# A nanobody against a DjlA N-terminal domain

The starting design is a nanobody that sits across several helices and a loop of its target, the co-chaperone DjlA N-terminal domain-containing protein from Bacteroidales. All structures and binding outcomes here are computed, and none has been checked by experiment.

Target: MITFTEQEKAVIMLGTASITEADGYGQEPTPEEMKFVQFVQRAIKPTQTAYQLFQNYFHNPVSAYSQIKNISIAKKRMIKTFFVYMCTCDGPINEGEQQALDLLDTLCDFPYMSMGEIENEYKMFFGL

Starting binder: QVQLVESGGGLVQAGGSLRLSCVVSGSNLEFSRTGWYRQAPGKQRELVAAILMAGRTKYVDSVKGRFTISKDNAKKTVYLQMNSLKPEDTADYFCNLLDYSDFYQLVWGQGTQVTVSS

The two are predicted to dock like this:
């Protein structure tokens, strides 16, 4: 079972917030997006430390993403899965979301993953 | 409970100004996305302006240069300064808040009416 450090949890929270803002503005967050982020937060169980780290990075999130460049490939695959699944949970990935995912790929140094791998990783983490 | 209360709407002549306020209680405004939306009769609600992560602001094209969104974290208040008002700005104006640090709770205010007469 993959468990995350409080730093990694804060990065996950920042990444999902960044993706929420990439959905294009003029749109409310969808119920599916909100449910998915809530699901991830309940699963990773951030403590007050993760919330404090999230707050410290909130005004400069790029610096947070560098903190996970050197974590294990297994953790990187799972974090990327959360970000990609968030974009697909309510329909096709739009241009703003794709740009956000591409940037996160670079900043976090994520491995390549096919959509089939994303789905399998998602099911493994949530015991589906 | 998170509550949002808008104020500052009313009747104003074209070319005039209004300042809308949205007082937030029960939430952490600093670490949230917040914005102003409007809905004219018979139309869908549309974004007017937002304050995003890292203090970035976004505006719909029709209000750029005329409207300014701001917030005061100490007073837990979000503002919309509306200048050079036009009849097409007539709508119900709503604020909302999405708290990134509290399970992504999205909360809406009840709205304040703005009417711009020619």
């Amino acid at each position: 079972m993959i468990t995350f450090t409080e730093q990694e949890k804060a990065v996950i929270m920042l990444g999902t917030a960044s993706i929420t803002e990439a959905d294009g503005y003029g749109q409310e967050p969808t119920p599916e997006e909100m449910k998915f982020v809530q699901f991830v937060q309940r699963a990773i169980k951030p403590t007050q430390t993760a919330y404090q780290l999230f707050q410290n990075y909130f005004h400069n999130p790029v610096s947070a993403y560098s903190q996970i460049k050197n974590i294990s490939i297994a953790k990187k695959r799972m974090i990327k899965t959360f970000f990609v699944y968030m974009c697909t949970c309510d329909g096709p990935i739009n241009e703003g979301e794709q740009q956000a995912l591409d940037l996160l790929d670079t900043l976090c140094d994520f491995p390549y993953m096919s959509m089939g791998e994303i789905e399998n990783e998602y099911k493994m983490f949530f015991g589906l | 409970q998170v509550q949002l209360v808008e104020s500052g709407g009313g009747l104003v002549q074209a070319g005039g100004s209004l300042r809308l306020s949205c007082v937030v209680s029960g939430s952490n405004l600093e670490f949230s996305r917040t914005g102003w939306y409007r809905q004219a009769p018979g139309k869908q609600r549309e974004l007017v302006a937002a304050i995003l992560m890292a203090g970035r602001t976004k505006y719909v094209d029709s209000v750029k240069g005329r409207f300014t969104i701001s917030k005061d974290n100490a007073k837990k208040t979000v503002y919309l300064q509306m200048n050079s008002l036009k009849p097409e700005d007539t709508a119900d104006y709503f604020c909302n808040l999405l708290d990134y640090s509290d399970f992504y709770q999205l909360v809406w205010g009840q709205g304040t009416q703005v009417t711009v007469s020619s």

Numbering runs sequentially along each chain, without an antibody scheme. The binder's CDR3 lies against the helices, with Y100 hydrogen-bonded to target E21 and Y104 near target T16 and V37. CDR1 and CDR2 meet target F58, while CDR2 and the framework cover the target loop from G24 to P29. Each design is built on, and compared with, the best so far, called the working design.

## CDR3 and the flanking loops

The first design is K58R/Y104G. Binder K58 rests on target Y25, while Y104 hydrogen-bonds to target T16 and A17 and touches T20 and V37. After these substitutions, the binder shows parity in predicted affinity with the working design, which stays in place. R58 keeps the Y25 contact, and G104 only grazes target Q38. New bonds from binder R33 and Y37 to the target backbone may offset the missing ring.

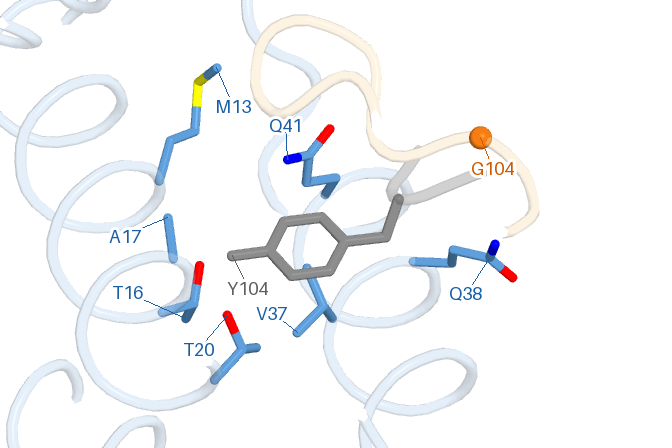
Y104G near target T16, A17, T20 and V37, with the old side chain gray, the new one orange and target residues blue. These views use one predicted model apiece and draw its polar contacts as dashes; the text counts only contacts that most of the models share.

Next comes F31Y/M53F/Y59D. Binder F31 lies against target Q55 and F58, M53 contacts target A17, S18, E21, F58 and P61, and Y59 has no lasting partner. For this variant, predicted affinity stays level, and it is not adopted. Y31 keeps the same neighbors, F53 trades target S18 for L14, and D59 remains unengaged. Similar hydrophobic coverage probably accounts for the tie.

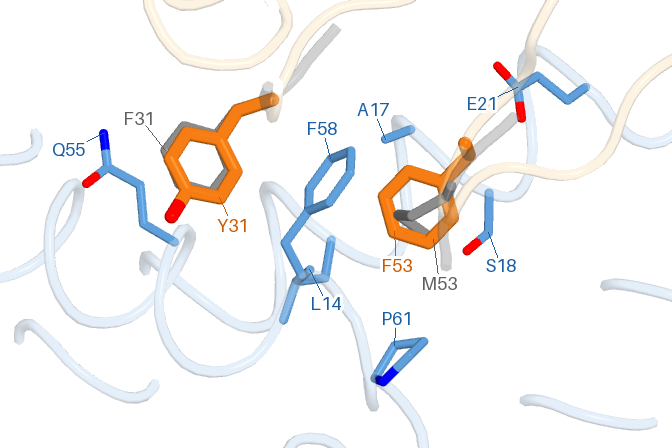
M53F and F31Y among target L14, A17, E21, Q55 and F58.

F103L replaces a ring that touches target Q41 and R42, on a residue whose backbone bonds to target Q38. With it applied, predicted binding is maintained, leaving the working design as it is. L103 makes backbone hydrogen bonds to Q38 and Q41, suggesting that the main chain matters more here than the ring.

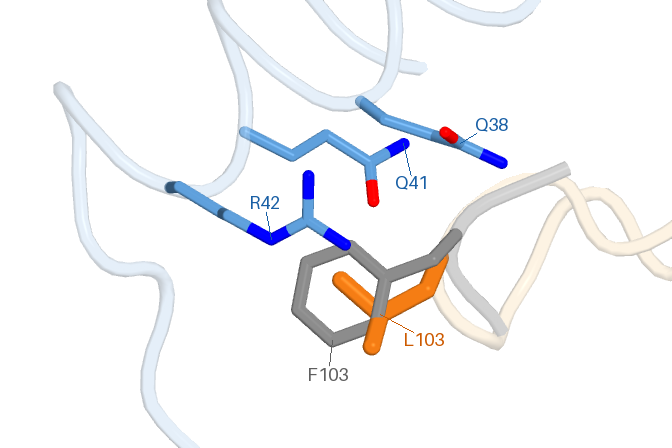
F103L beside target Q38, Q41 and R42.

S32I/Y104D alters a serine that skims target F58 and the tyrosine lying among target T16, A17, T20 and V37. Put simply, the binder is expected to stick just as before, and neither substitution is kept. I32 still only skims F58, and D104 rests against target Q38. The tyrosine's hydrogen bonds again appear dispensable.

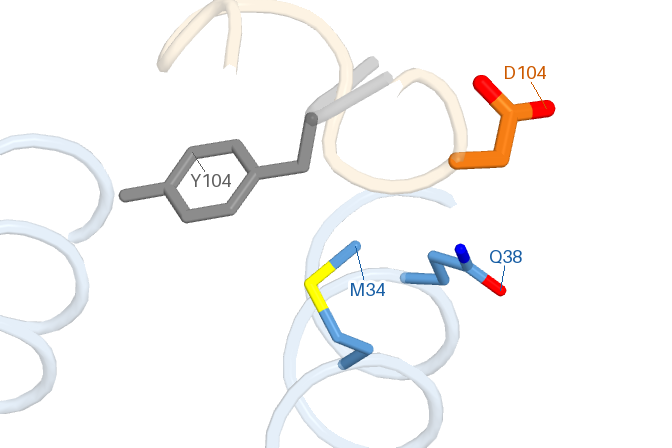
Y104D near target M34 and Q38, with the old binder laid onto the new pose.

In F31W/L52I, the original residues touch target Q55 and F58 (F31) and target E21 (L52). After the pair, the binder shows a predicted loss in affinity, so it is set aside. Both positions keep their partners, and W31 even adds a bond to the Q55 backbone. The contacts do not explain the drop, and either substitution could be responsible.

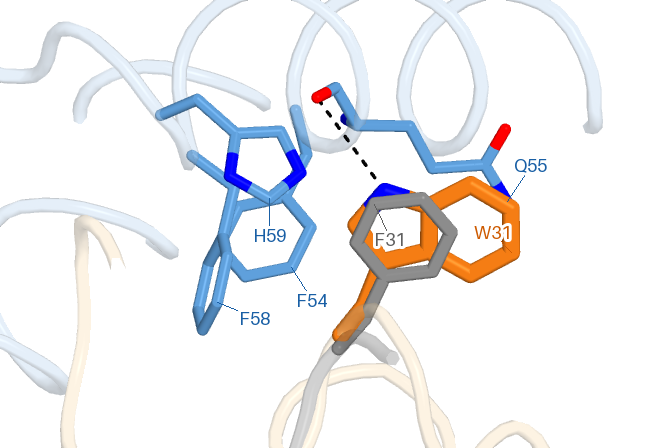
F31W beside target F54, Q55, F58 and H59.

S101F changes a small residue touching target F54. For this variant, computed affinity stays level, and the serine remains. F101 spreads over target Y51, F54 and Q55, but binder Y104 loses contact with target T20 and its bond to A17. The gains and losses may cancel.

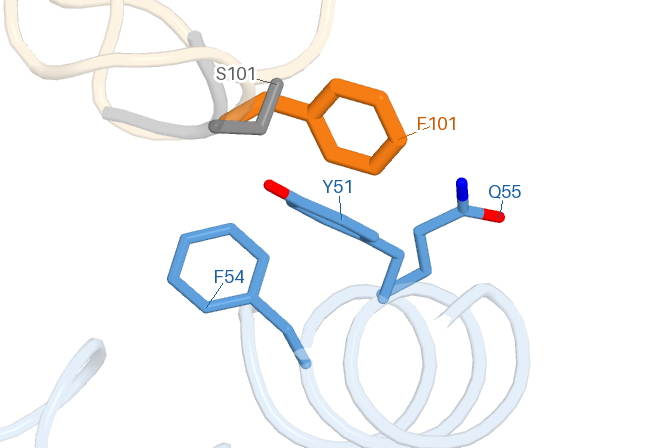
S101F with target Y51, F54 and Q55.

## The helical face around target A17 and Q38

R33K/L52I/Y100D changes three residues near target E21. R33 brushes it and the nearby loop, L52 rests on it, and Y100 hydrogen-bonds to it while touching target A17, T20, F54 and F58. With these applied, predicted binding is sharply reduced, and the design is dropped. No reliable bound arrangement emerges. Replacing an aromatic ring with a negative charge beside a glutamate is a plausible cause, though the three effects cannot be separated.

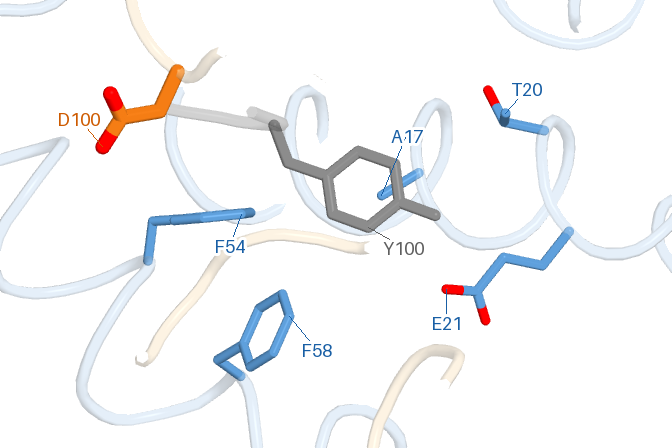
Y100D near target A17, T20, E21, F54 and F58, with the variant laid onto the earlier design's pose.

F103S/Y104L removes two rings, one against target Q41 and R42, the other against target T20 and V37. The binder is predicted to stick about as tightly as before, so the working design stands. S103 makes little contact, while L104 touches target V37 and Q41 and bonds to Q38 through its backbone. This stretch of CDR3 seems able to resettle around different side chains.

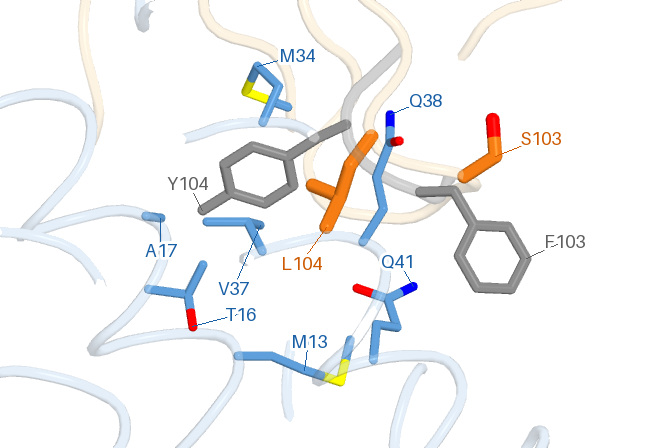
Y104L and F103S near target A17, V37, Q38 and Q41.

K58R/Y104F revisits the lysine on target Y25 and the tyrosine bonded to target T16 and A17. After these substitutions, the binder shows a gain in predicted affinity, and this becomes the working design. R58 adds a bond to the target G24 backbone and contact with G26. F104 nestles among target A17, T20, P29, M34 and V37, surroundings that are largely nonpolar and probably suit a ring without a hydroxyl. K58R brought no gain alongside G104, which points toward the phenylalanine, although the two may cooperate.

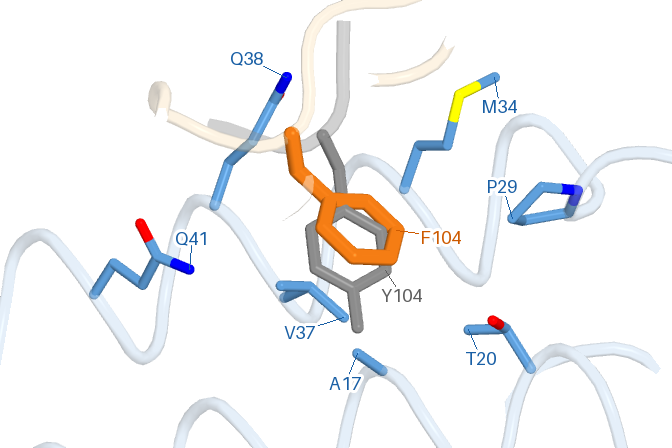
Y104F among target A17, T20, P29, M34 and V37.

F103G strips away a side chain that now touches target Q38, Q41 and R42. For this variant, predicted affinity rises, and the glycine is carried forward. G103 makes a backbone hydrogen bond to Q38. The ring may have gained little from these polar neighbors, and glycine's flexibility may help the loop seat itself.

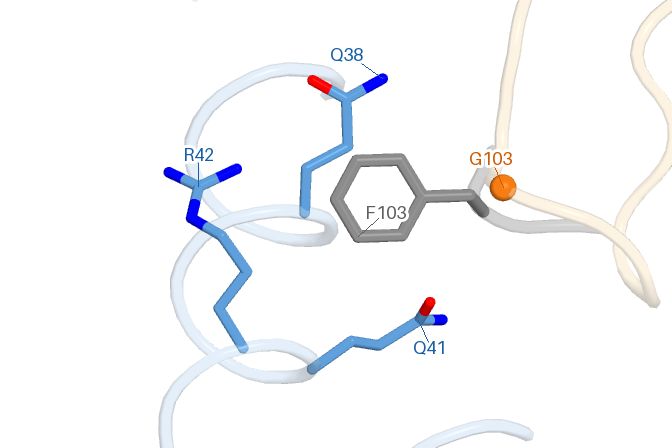
F103G beside target Q38, Q41 and R42.

L106N changes a leucine lying against target E28 and M34. With it applied, modelled binding is reduced, and the leucine stays for now. N106 only grazes target M34 and Q38, and binder R33 and Y37 each lose a bond to the target loop. Here the asparagine apparently gives up nonpolar contact without finding a polar partner.

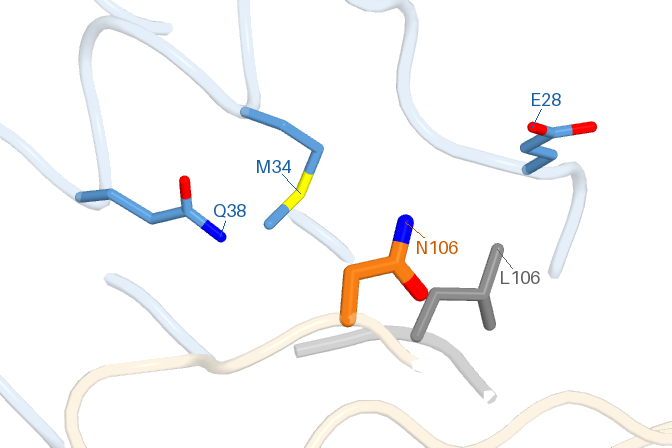
L106N near target E28, M34 and Q38.

Y100M replaces the ring that contacts target A17, F54 and F58 and hydrogen-bonds to E21. Put simply, the binder is expected to stick far less tightly, and the tyrosine is retained. M100 reaches target M13, T16, A17 and F54 but loses E21 and F58, and binder E30 loses its bond to target H59. Hydrophobicity alone seems insufficient, since tyrosine offers both a flat ring and a hydrogen-bond donor.

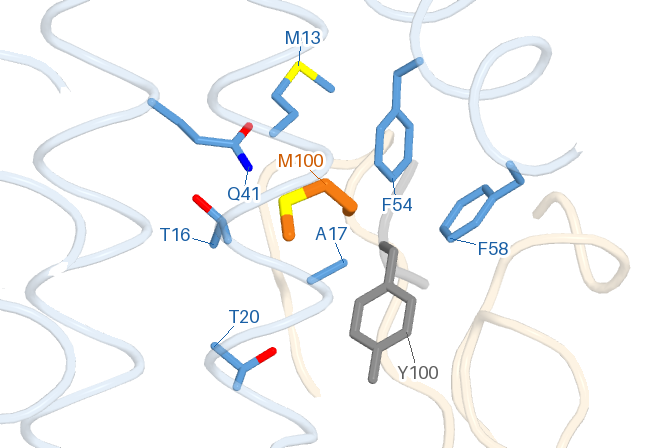
Y100M among target M13, T16, A17, F54 and F58.

## The target's aromatic patch and its loop

In A54Y/S101N/L106N, binder A54 has no stable contact, S101 touches target F54, and L106 touches target E28 and M34. After all three, the binder shows a predicted gain in affinity and becomes the working design. Y54 lies against target F58 and bonds to its backbone. N101 hydrogen-bonds to target Q55 and the Y51 backbone, and N106 now finds a partner in target E28. L106N was unfavorable alone, so its companions may either outweigh it or reposition it.

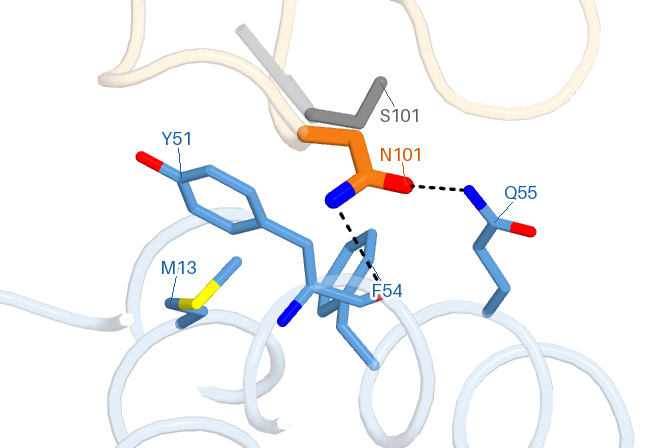
S101N with target M13, Y51, F54 and Q55.

F31Y/L98S/G103A follows. Binder F31 touches target F54, Q55 and F58, L98 covers target P29 and M34, and G103 makes only glancing contacts. For this variant, predicted affinity falls steeply, and it is discarded. Y31 loses F54 but bonds to target H59, A103 makes backbone bonds to target Q38 and Q41, and S98 loses hold of the target. Uncovering the nonpolar P29 and M34 is a likely cost, though L98S is not tested alone.

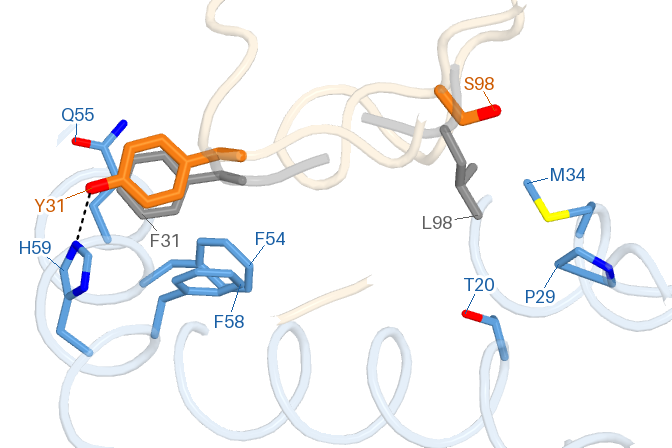
F31Y and L98S with target P29, M34, F54, Q55, F58 and H59.

Y54N changes the binder tyrosine that lies against target F58 and bonds to its backbone. With it applied, predicted binding is reduced, so Y54 stays. N54 makes no persistent contact, presumably because it lacks the ring's reach and surface. This single substitution supports a real contribution from Y54.

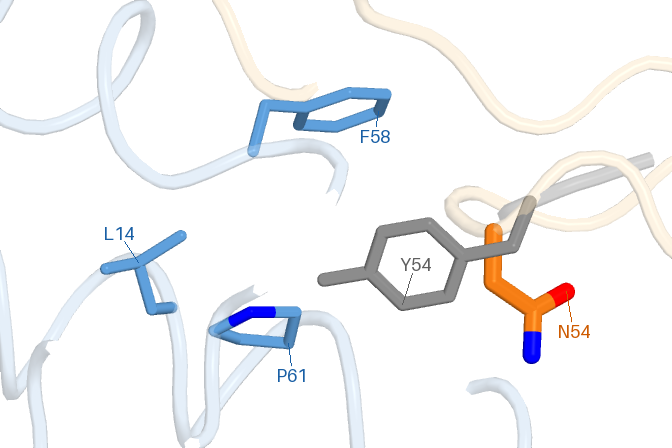
Y54N near target L14, F58 and P61.

F31W/R33L/R58I alters the ring on target F54, Q55 and F58, along with two arginines that bond to the target backbone, R33 at G26 and R58 at G24. The binder is expected to stick far less tightly, and the working design is unchanged. The complex has no dependable modelled structure. Leucine and isoleucine cannot supply the arginines' hydrogen bonds, and tryptophan may be too bulky, but no single cause is established.

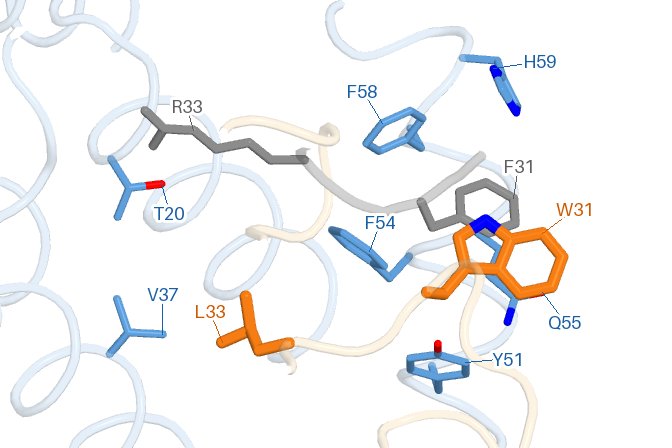
F31W and R33L with target T20, V37, F54, Q55 and F58.

## The whole interface

The best design carries A54Y/K58R/S101N/F103G/Y104F/L106N. It has a confidently modelled interface and is predicted to bind far better than the starting design.

Final binder: QVQLVESGGGLVQAGGSLRLSCVVSGSNLEFSRTGWYRQAPGKQRELVAAILMYGRTRYVDSVKGRFTISKDNAKKTVYLQMNSLKPEDTADYFCNLLDYNDGFQNVWGQGTQVTVSS

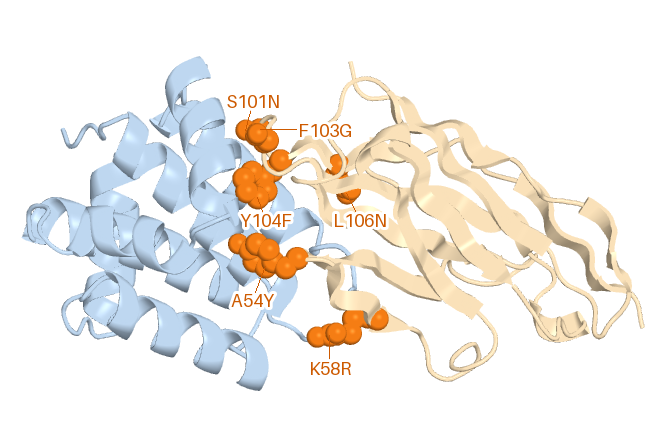
The whole final complex, with the target pale blue, the binder pale orange and side chains that differ from the start as orange spheres.

The predictions favor aromatic residues on the target's helices: binder Y100 reaching target E21 and F54, F104 against target A17 and V37, and Y54 and F31 against target F58. Binder L98 provides nonpolar cover for target P29 and M34, while position 103 does well with no side chain. Hydrogen-bond donors appear to suit the target loop, with binder R33, Y37 and R58 bonding to its backbone. N101 and N106 are supported only in combination with Y54.

The predictions argue most directly against methionine at binder position 100, asparagine at 54, and L106N alone. Tryptophan at 31, isoleucine at 52, aspartate at 100, serine at 98 and replacing R33 or making R58 nonpolar also call for caution, although each appears only in unfavorable designs with several substitutions.